# Side-chain swaps in a minibinder for a LuxR family regulator

The target is a LuxR family transcriptional regulator from Alphaproteobacteria, possibly a single domain of the full protein.

Target sequence: MPAASAPFQLTPTQIKVMRGVRSGQLNKQIAFELGIAEATVKAHMTALMRKLNVRNRTQVAIAAQEIALSGF

Its binding site spans helices and loops. Target residues F8, L10, M18, L52, V54, I62, A63, I67 and F72 supply nonpolar surface, while R50 and K51 carry positive charge and E66 negative charge. Q14, N53 and S70 add polar groups.

The binder is a helical protein of 75 residues.

Starting sequence: SRDLVRRIERIARYARNVLRDSPPGDPAGRGLAGMLLNAMRNLIRRLAAEGYPREARRFARIYRRLMRRLRRMRQ

The predicted pose of the binder on its target:
Amino acid sequence: MPAASAPFQLTPTQIKVMRGVRSGQLNKQIAFELGIAEATVKAHMTALMRKLNVRNRTQVAIAAQEIALSGF
Amino acid sequence: SRDLVRRIERIARYARNVLRDSPPGDPAGRGLAGMLLNAMRNLIRRLAAEGYPREARRFARIYRRLMRRLRRMRQ
Repeated sequence: MPAASAPFQLTPTQIKVMRGVRSGQLNKQIAFELGIAEATVKAHMTALMRKLNVRNRTQVAIAAQEIALSGF
Repeated sequence: SRDLVRRIERIARYARNVLRDSPPGDPAGRGLAGMLLNAMRNLIRRLAAEGYPREARRFARIYRRLMRRLRRMRQ
């Protein structure tokens, strides 16, 4: 939401979605923890897959894991 | 190592895709590319530390090109 202050950061919601994906959570679990609709999580996942040009959630999780291992 | 090389290549591809496919007014795309490039840099450092400095230097040149593209998106 207020993520414009640092040019190399995802939005706070995108960070939380990436964490959930890395941890193996289902979209429903992520939605519950964030207090948002499951459809909203699916929209974020679709946007992430499009930006990474990947075909599935597993490839998003791989990107998320590499980012986390780097200490972002 | 071959594992680090493969990981660097994959992360570089992801960063390249984000840079190509993100519109100029997309701070989320810039943020994602930045995080991917930070991961790439750390993997390159590890590759050099594992005794592969020539391969690490090759990847460092790619990293610098991608970083220049990212900086132009911010401007």

All structures here are computed, so every effect on binding is a prediction and not a measurement. Each design is made from, and compared with, the working design, meaning the best one so far.

## V18L

What happens when V18, in the binder's first helix, grows into leucine? Predicted affinity falls sharply. V18 rests against target K51 and L52 and shares a backbone hydrogen bond with K51. With leucine, the binder cannot be placed reliably. The extra carbon may crowd a spot where the two backbones need to approach closely.

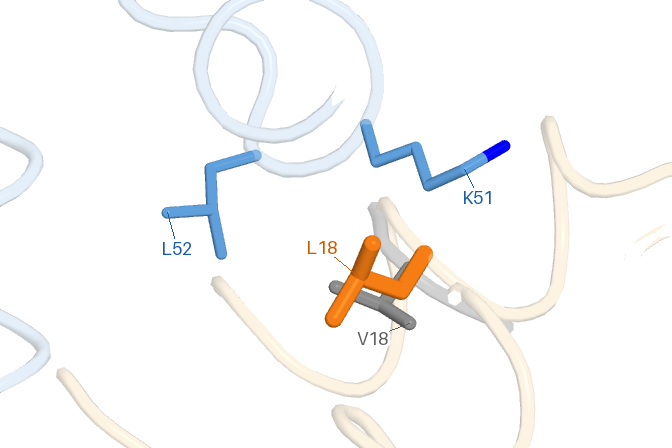
V18L is shown with the old side chain in gray, the new one in orange, and target K51 and L52 in blue. Throughout, dashed lines are the polar contacts of just the one model drawn; the text goes by what most predictions agree on, which may be fewer bonds.

## D26E+A39H

How does the binder fare with D26E in a loop and A39H in its second helix? It is predicted to bind far worse. D26 forms a salt bridge with target K51, and A39 only grazes target E66, I67 and S70. The variant yields no trustworthy complex. Glutamate keeps the charge but moves it, and histidine adds bulk, so either could be responsible.

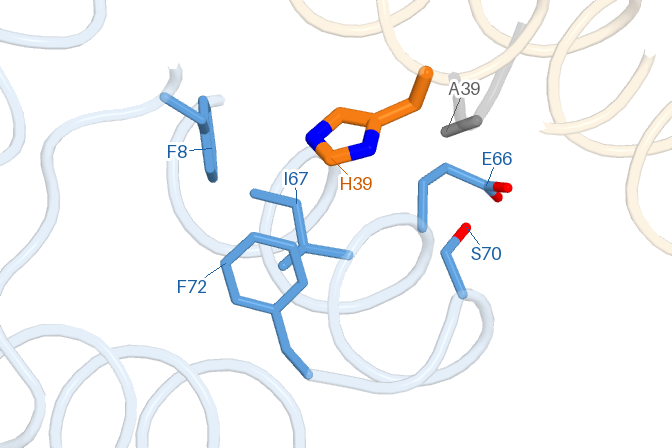
A39H appears with target F8, E66, I67, S70 and F72.

## L32I+N38T

What follows from two swaps in the second helix, L32I+N38T? They are expected to hurt badly. L32 nestles against target L10, K51 and L52, while N38 brushes target S70. Afterward, the binding arrangement is uncertain. Both new side chains branch next to the backbone, which may disturb the helix or its fit, though their effects cannot be separated.

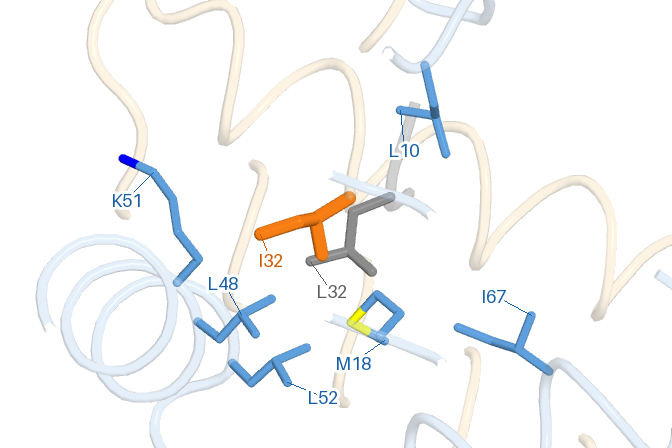
L32I is drawn among target L10, M18, L48, K51, L52 and I67.

## R7N

Does R7N, in the first helix, make a difference? It is predicted to diminish binding greatly. R7 lies against target E66 and pairs with its negative charge. Asparagine is shorter and neutral, and the variant has no dependable placement, plausibly because that salt bridge is no longer possible.

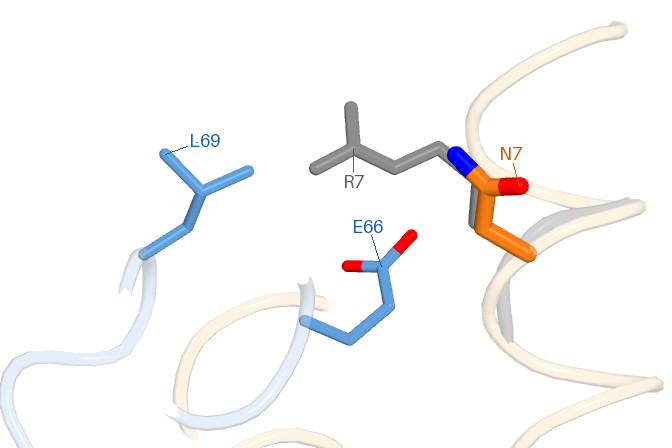
R7N is laid onto the earlier design's pose, beside target E66 and L69.

## Y14L+R30I

What about Y14L in the first helix together with R30I in the second? This design underperforms in silico by a wide margin. Y14 covers target L52, V54 and A63, whereas R30 hardly reaches target P7 and F8. No convincing complex emerges after the swaps. Losing the broad aromatic ring is a likely cause, but R30I may contribute.

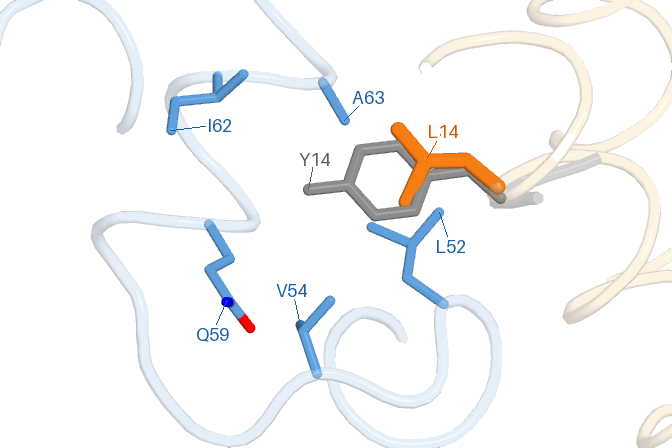
Y14L is shown with target L52, V54, Q59, I62 and A63.

## L36E

How does the second helix respond to L36E? Predicted affinity drops steeply. L36 makes a nonpolar contact with target I67, and with glutamate the binder's position is unresolved. Burying a charge against a hydrocarbon side chain is costly, which probably explains the result.

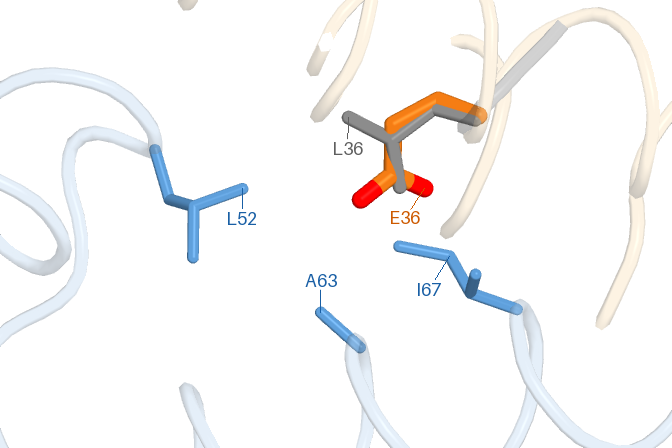
L36E is overlaid on the earlier design's pose with target L52, A63 and I67.

## I11N+A39Y

What comes of pairing I11N in the first helix with A39Y in the second? The binder is predicted to bind much worse. I11 leans on target E66, and A39 lightly meets target E66, I67 and S70. The new contacts cannot be assigned with confidence. Asparagine gives up nonpolar surface, and tyrosine, like histidine earlier, may be too large, although position 39 never changes alone.

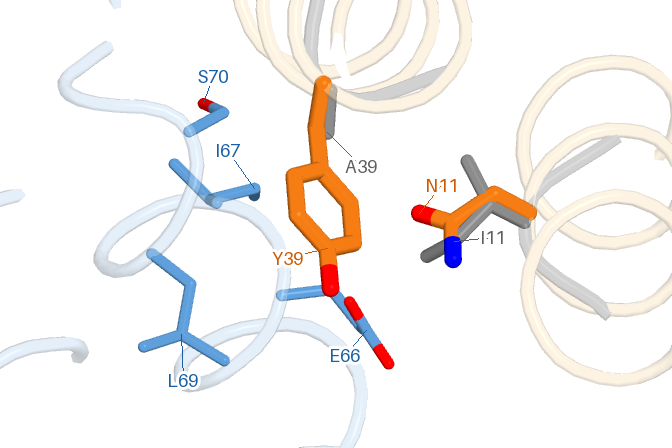
I11N+A39Y is placed on the earlier design's pose, near target E66, I67, L69 and S70.

## D26S

What does the loop swap D26S do by itself? It is expected to hurt, so the starting sequence remains the working design. Neutral serine cannot reproduce the salt bridge from D26 to target K51, and no reliable bound arrangement is found. This suggests that the charge pair helps hold the loop to the target.

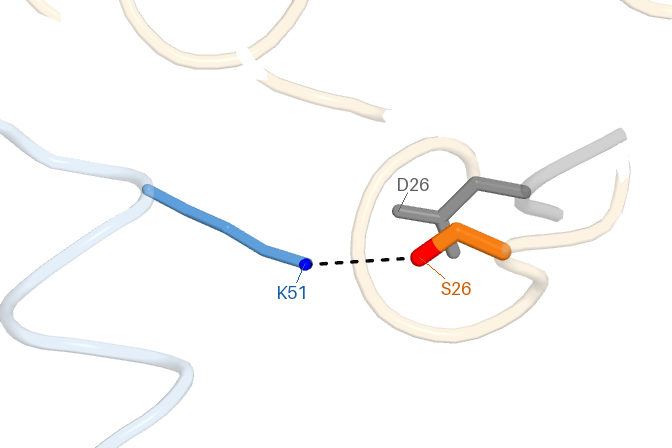
D26S appears beside target K51.

## M35A

What happens when M35, in the second helix, is trimmed to alanine? The swap is predicted to boost binding greatly, and it enters the working design. Methionine contacts target F8, L10, I67 and F72, and alanine keeps all of these except F8.

Elsewhere, binder N17 gains contact with target L52, and binder D21 comes against target R50 in a salt bridge. Binder R7 and N42 lose their packing with target E66 and S70, respectively. A reasonable inference is that the small methyl group lets the binder settle into a better overall fit.

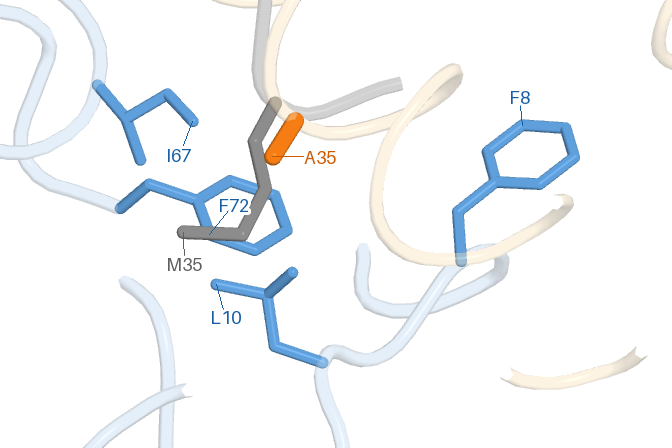
M35A is shown with target F8, L10, I67 and F72.

## A35L

How does leucine compare at the same position? With A35L, predicted affinity falls a long way. Leucine still meets target L10 and I67 but loses F72. Binder D21 gives up its packing with target R50 and its salt bridge with K51, and the backbone of binder A28 loses a hydrogen bond to target Q14. Since methionine and leucine both trail alanine, small size seems to matter here.

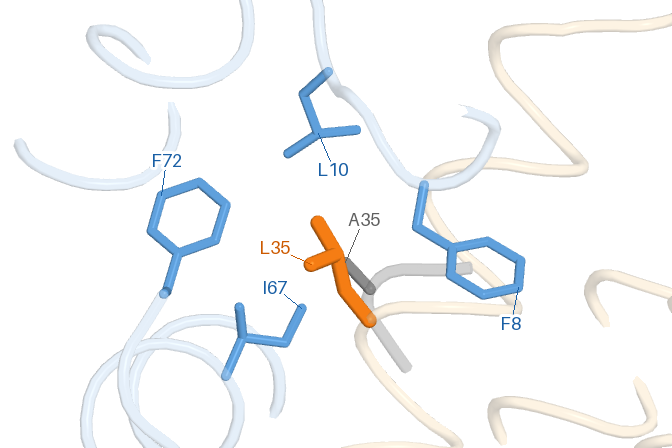
A35L is drawn against target F8, L10, I67 and F72.

## R7G+N38S

What results from R7G in the first helix plus N38S in the second? The pair is predicted to diminish binding severely. In the working design, R7 forms a salt bridge with target E66, while N38 hydrogen-bonds to target S70 and touches F72. The variant cannot be positioned with any certainty. Glycine removes the charge and tends to loosen helices, and serine has less reach, so both may contribute.

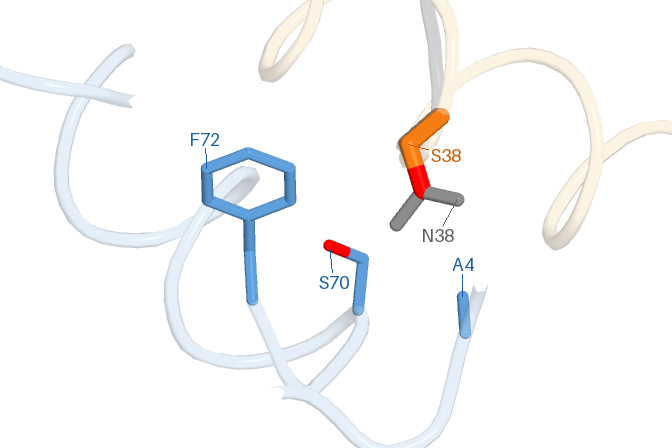
N38S is superimposed on the earlier design's pose with target A4, S70 and F72.

## D26I+R30M

Suppose the loop takes D26I and the second helix takes R30M: what then? The design underperforms heavily in silico. I26 has no lasting target contact, so the salt bridge to target K51 disappears. M30 sits against target F8, which R30 only skimmed, and binder R74 also reaches F8. However, binder S22 loses its hydrogen bond to target K51, and binder N38 leaves target F72. The added packing apparently cannot repay these losses.

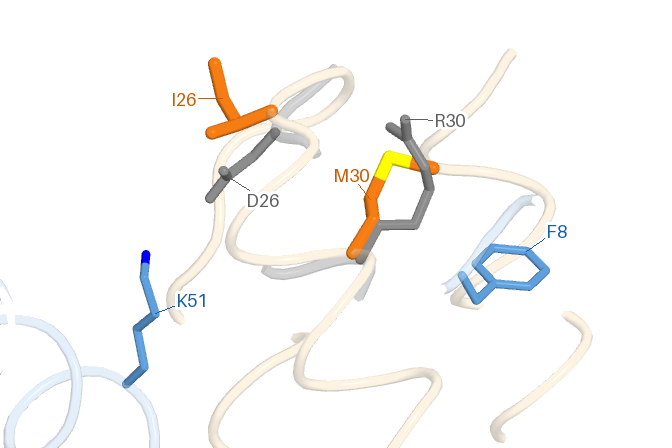
D26I+R30M appears with target F8 and K51.

## I11K+A35L

How does A35L fare alongside I11K in the first helix? The combination is expected to hurt greatly. I11 normally meets target E66, and A35 meets target L10, I67 and F72, but this variant gives no credible complex. Lysine could in principle pair with E66, yet no rescue is seen. Because A35L alone already fares poorly, the effect of I11K remains unknown.

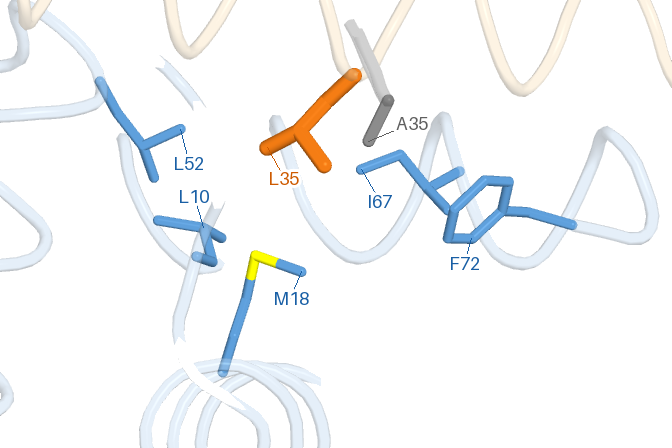
A35L is shown among target L10, M18, L52, I67 and F72.

## D21N+R74A

What is the effect of D21N in the first helix and R74A in the third? The binder is predicted to bind better, and both swaps join M35A in the working design.

D21 lies against target R50 and K51 and forms salt bridges with both. N21 instead hydrogen-bonds to their backbones while staying against K51. R74 has no consistent target contact, and A74 just grazes target F8. Binder S22 loses its hydrogen bond to K51. Asparagine's amide can donate hydrogen bonds, unlike charged aspartate, and may suit this stretch of backbone, but neither swap is tested alone.

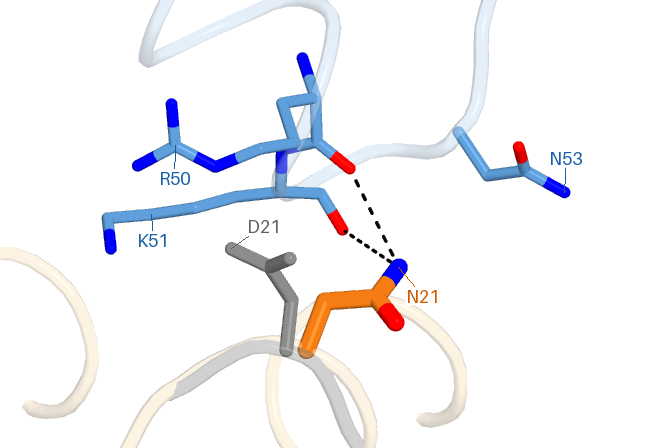
D21N is drawn with target R50, K51 and N53.

## L36M

Does exchanging one nonpolar residue for another, L36M, matter in the second helix? Predicted affinity falls, and leucine stays. Both side chains contact target I67, but with methionine, binder N38 loses its hydrogen bond to target S70. The longer, more flexible chain may seat the helix differently.

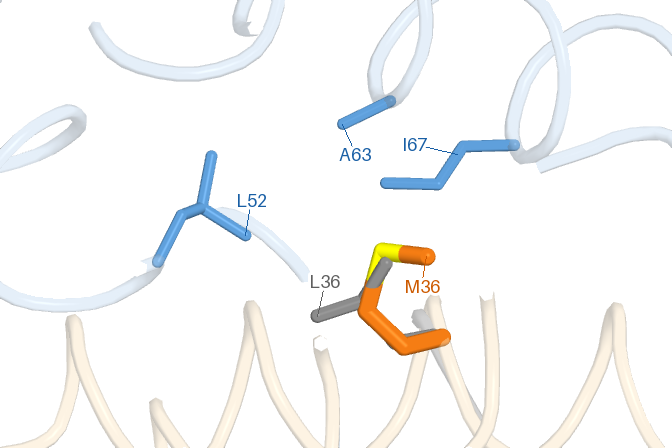
L36M appears next to target L52, A63 and I67.

## G31M+N38Q

What do two longer side chains, G31M+N38Q, bring to the second helix? This design is predicted to bind far worse and is not kept. G31 lightly touches target F8, Q9 and L10, whereas M31 finds no stable partner. Q38 lacks the hydrogen bond from N38 to target S70 and only brushes F72. Binder S22 regains its hydrogen bond to target K51, but binder A28 loses its backbone bond to target Q14. Added bulk at either position may displace the helix.

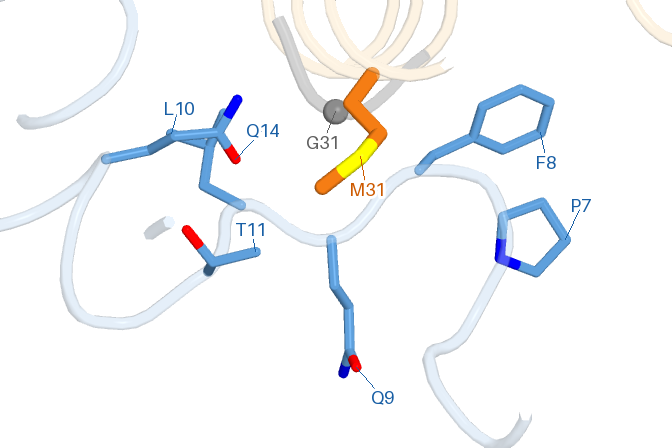
G31M is shown with target P7, F8, Q9, L10, T11 and Q14.

## D21N+M35A+R74A

The best design overall carries D21N+M35A+R74A. It far outperforms the start in silico, and its interface is modeled with confidence.

Final sequence: SRDLVRRIERIARYARNVLRNSPPGDPAGRGLAGALLNAMRNLIRRLAAEGYPREARRFARIYRRLMRRLRRMAQ

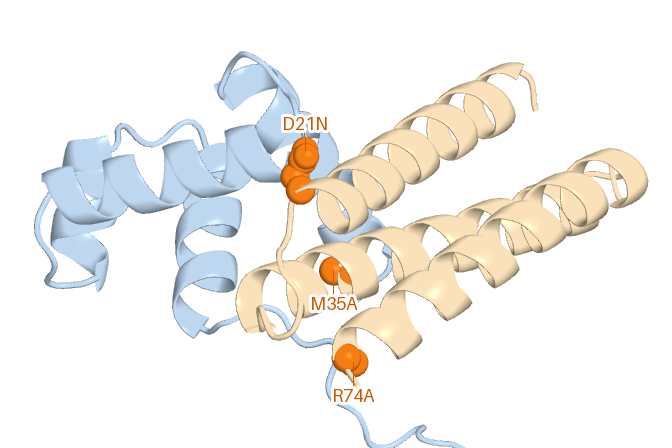
The whole final complex shows the target in pale blue and the binder in pale orange, with side chains that differ from the start as orange spheres.

## What this target wants from a binder

The predictions favor a closely fitted nonpolar face built from two helices. Binder Y14, V18 and L32 gather around target L52, while binder A35 and L36 meet target I67. Single swaps support valine over leucine at 18, alanine over larger residues at 35, and leucine over methionine or glutamate at 36. Support for keeping I11, the Y14 ring, L32 and the small G31 and A39 comes only from paired swaps.

Around that face, the predictions favor matched polar groups: arginine at binder position 7 for target E66, and aspartate at 26 for target K51. With less certainty, they favor asparagine at 21 for the backbone of target R50 and K51, and at 38 for target S70. They argue against adding bulk at close-fitting positions, placing a charge against target I67, or giving up the salt bridges made by binder R7 and D26.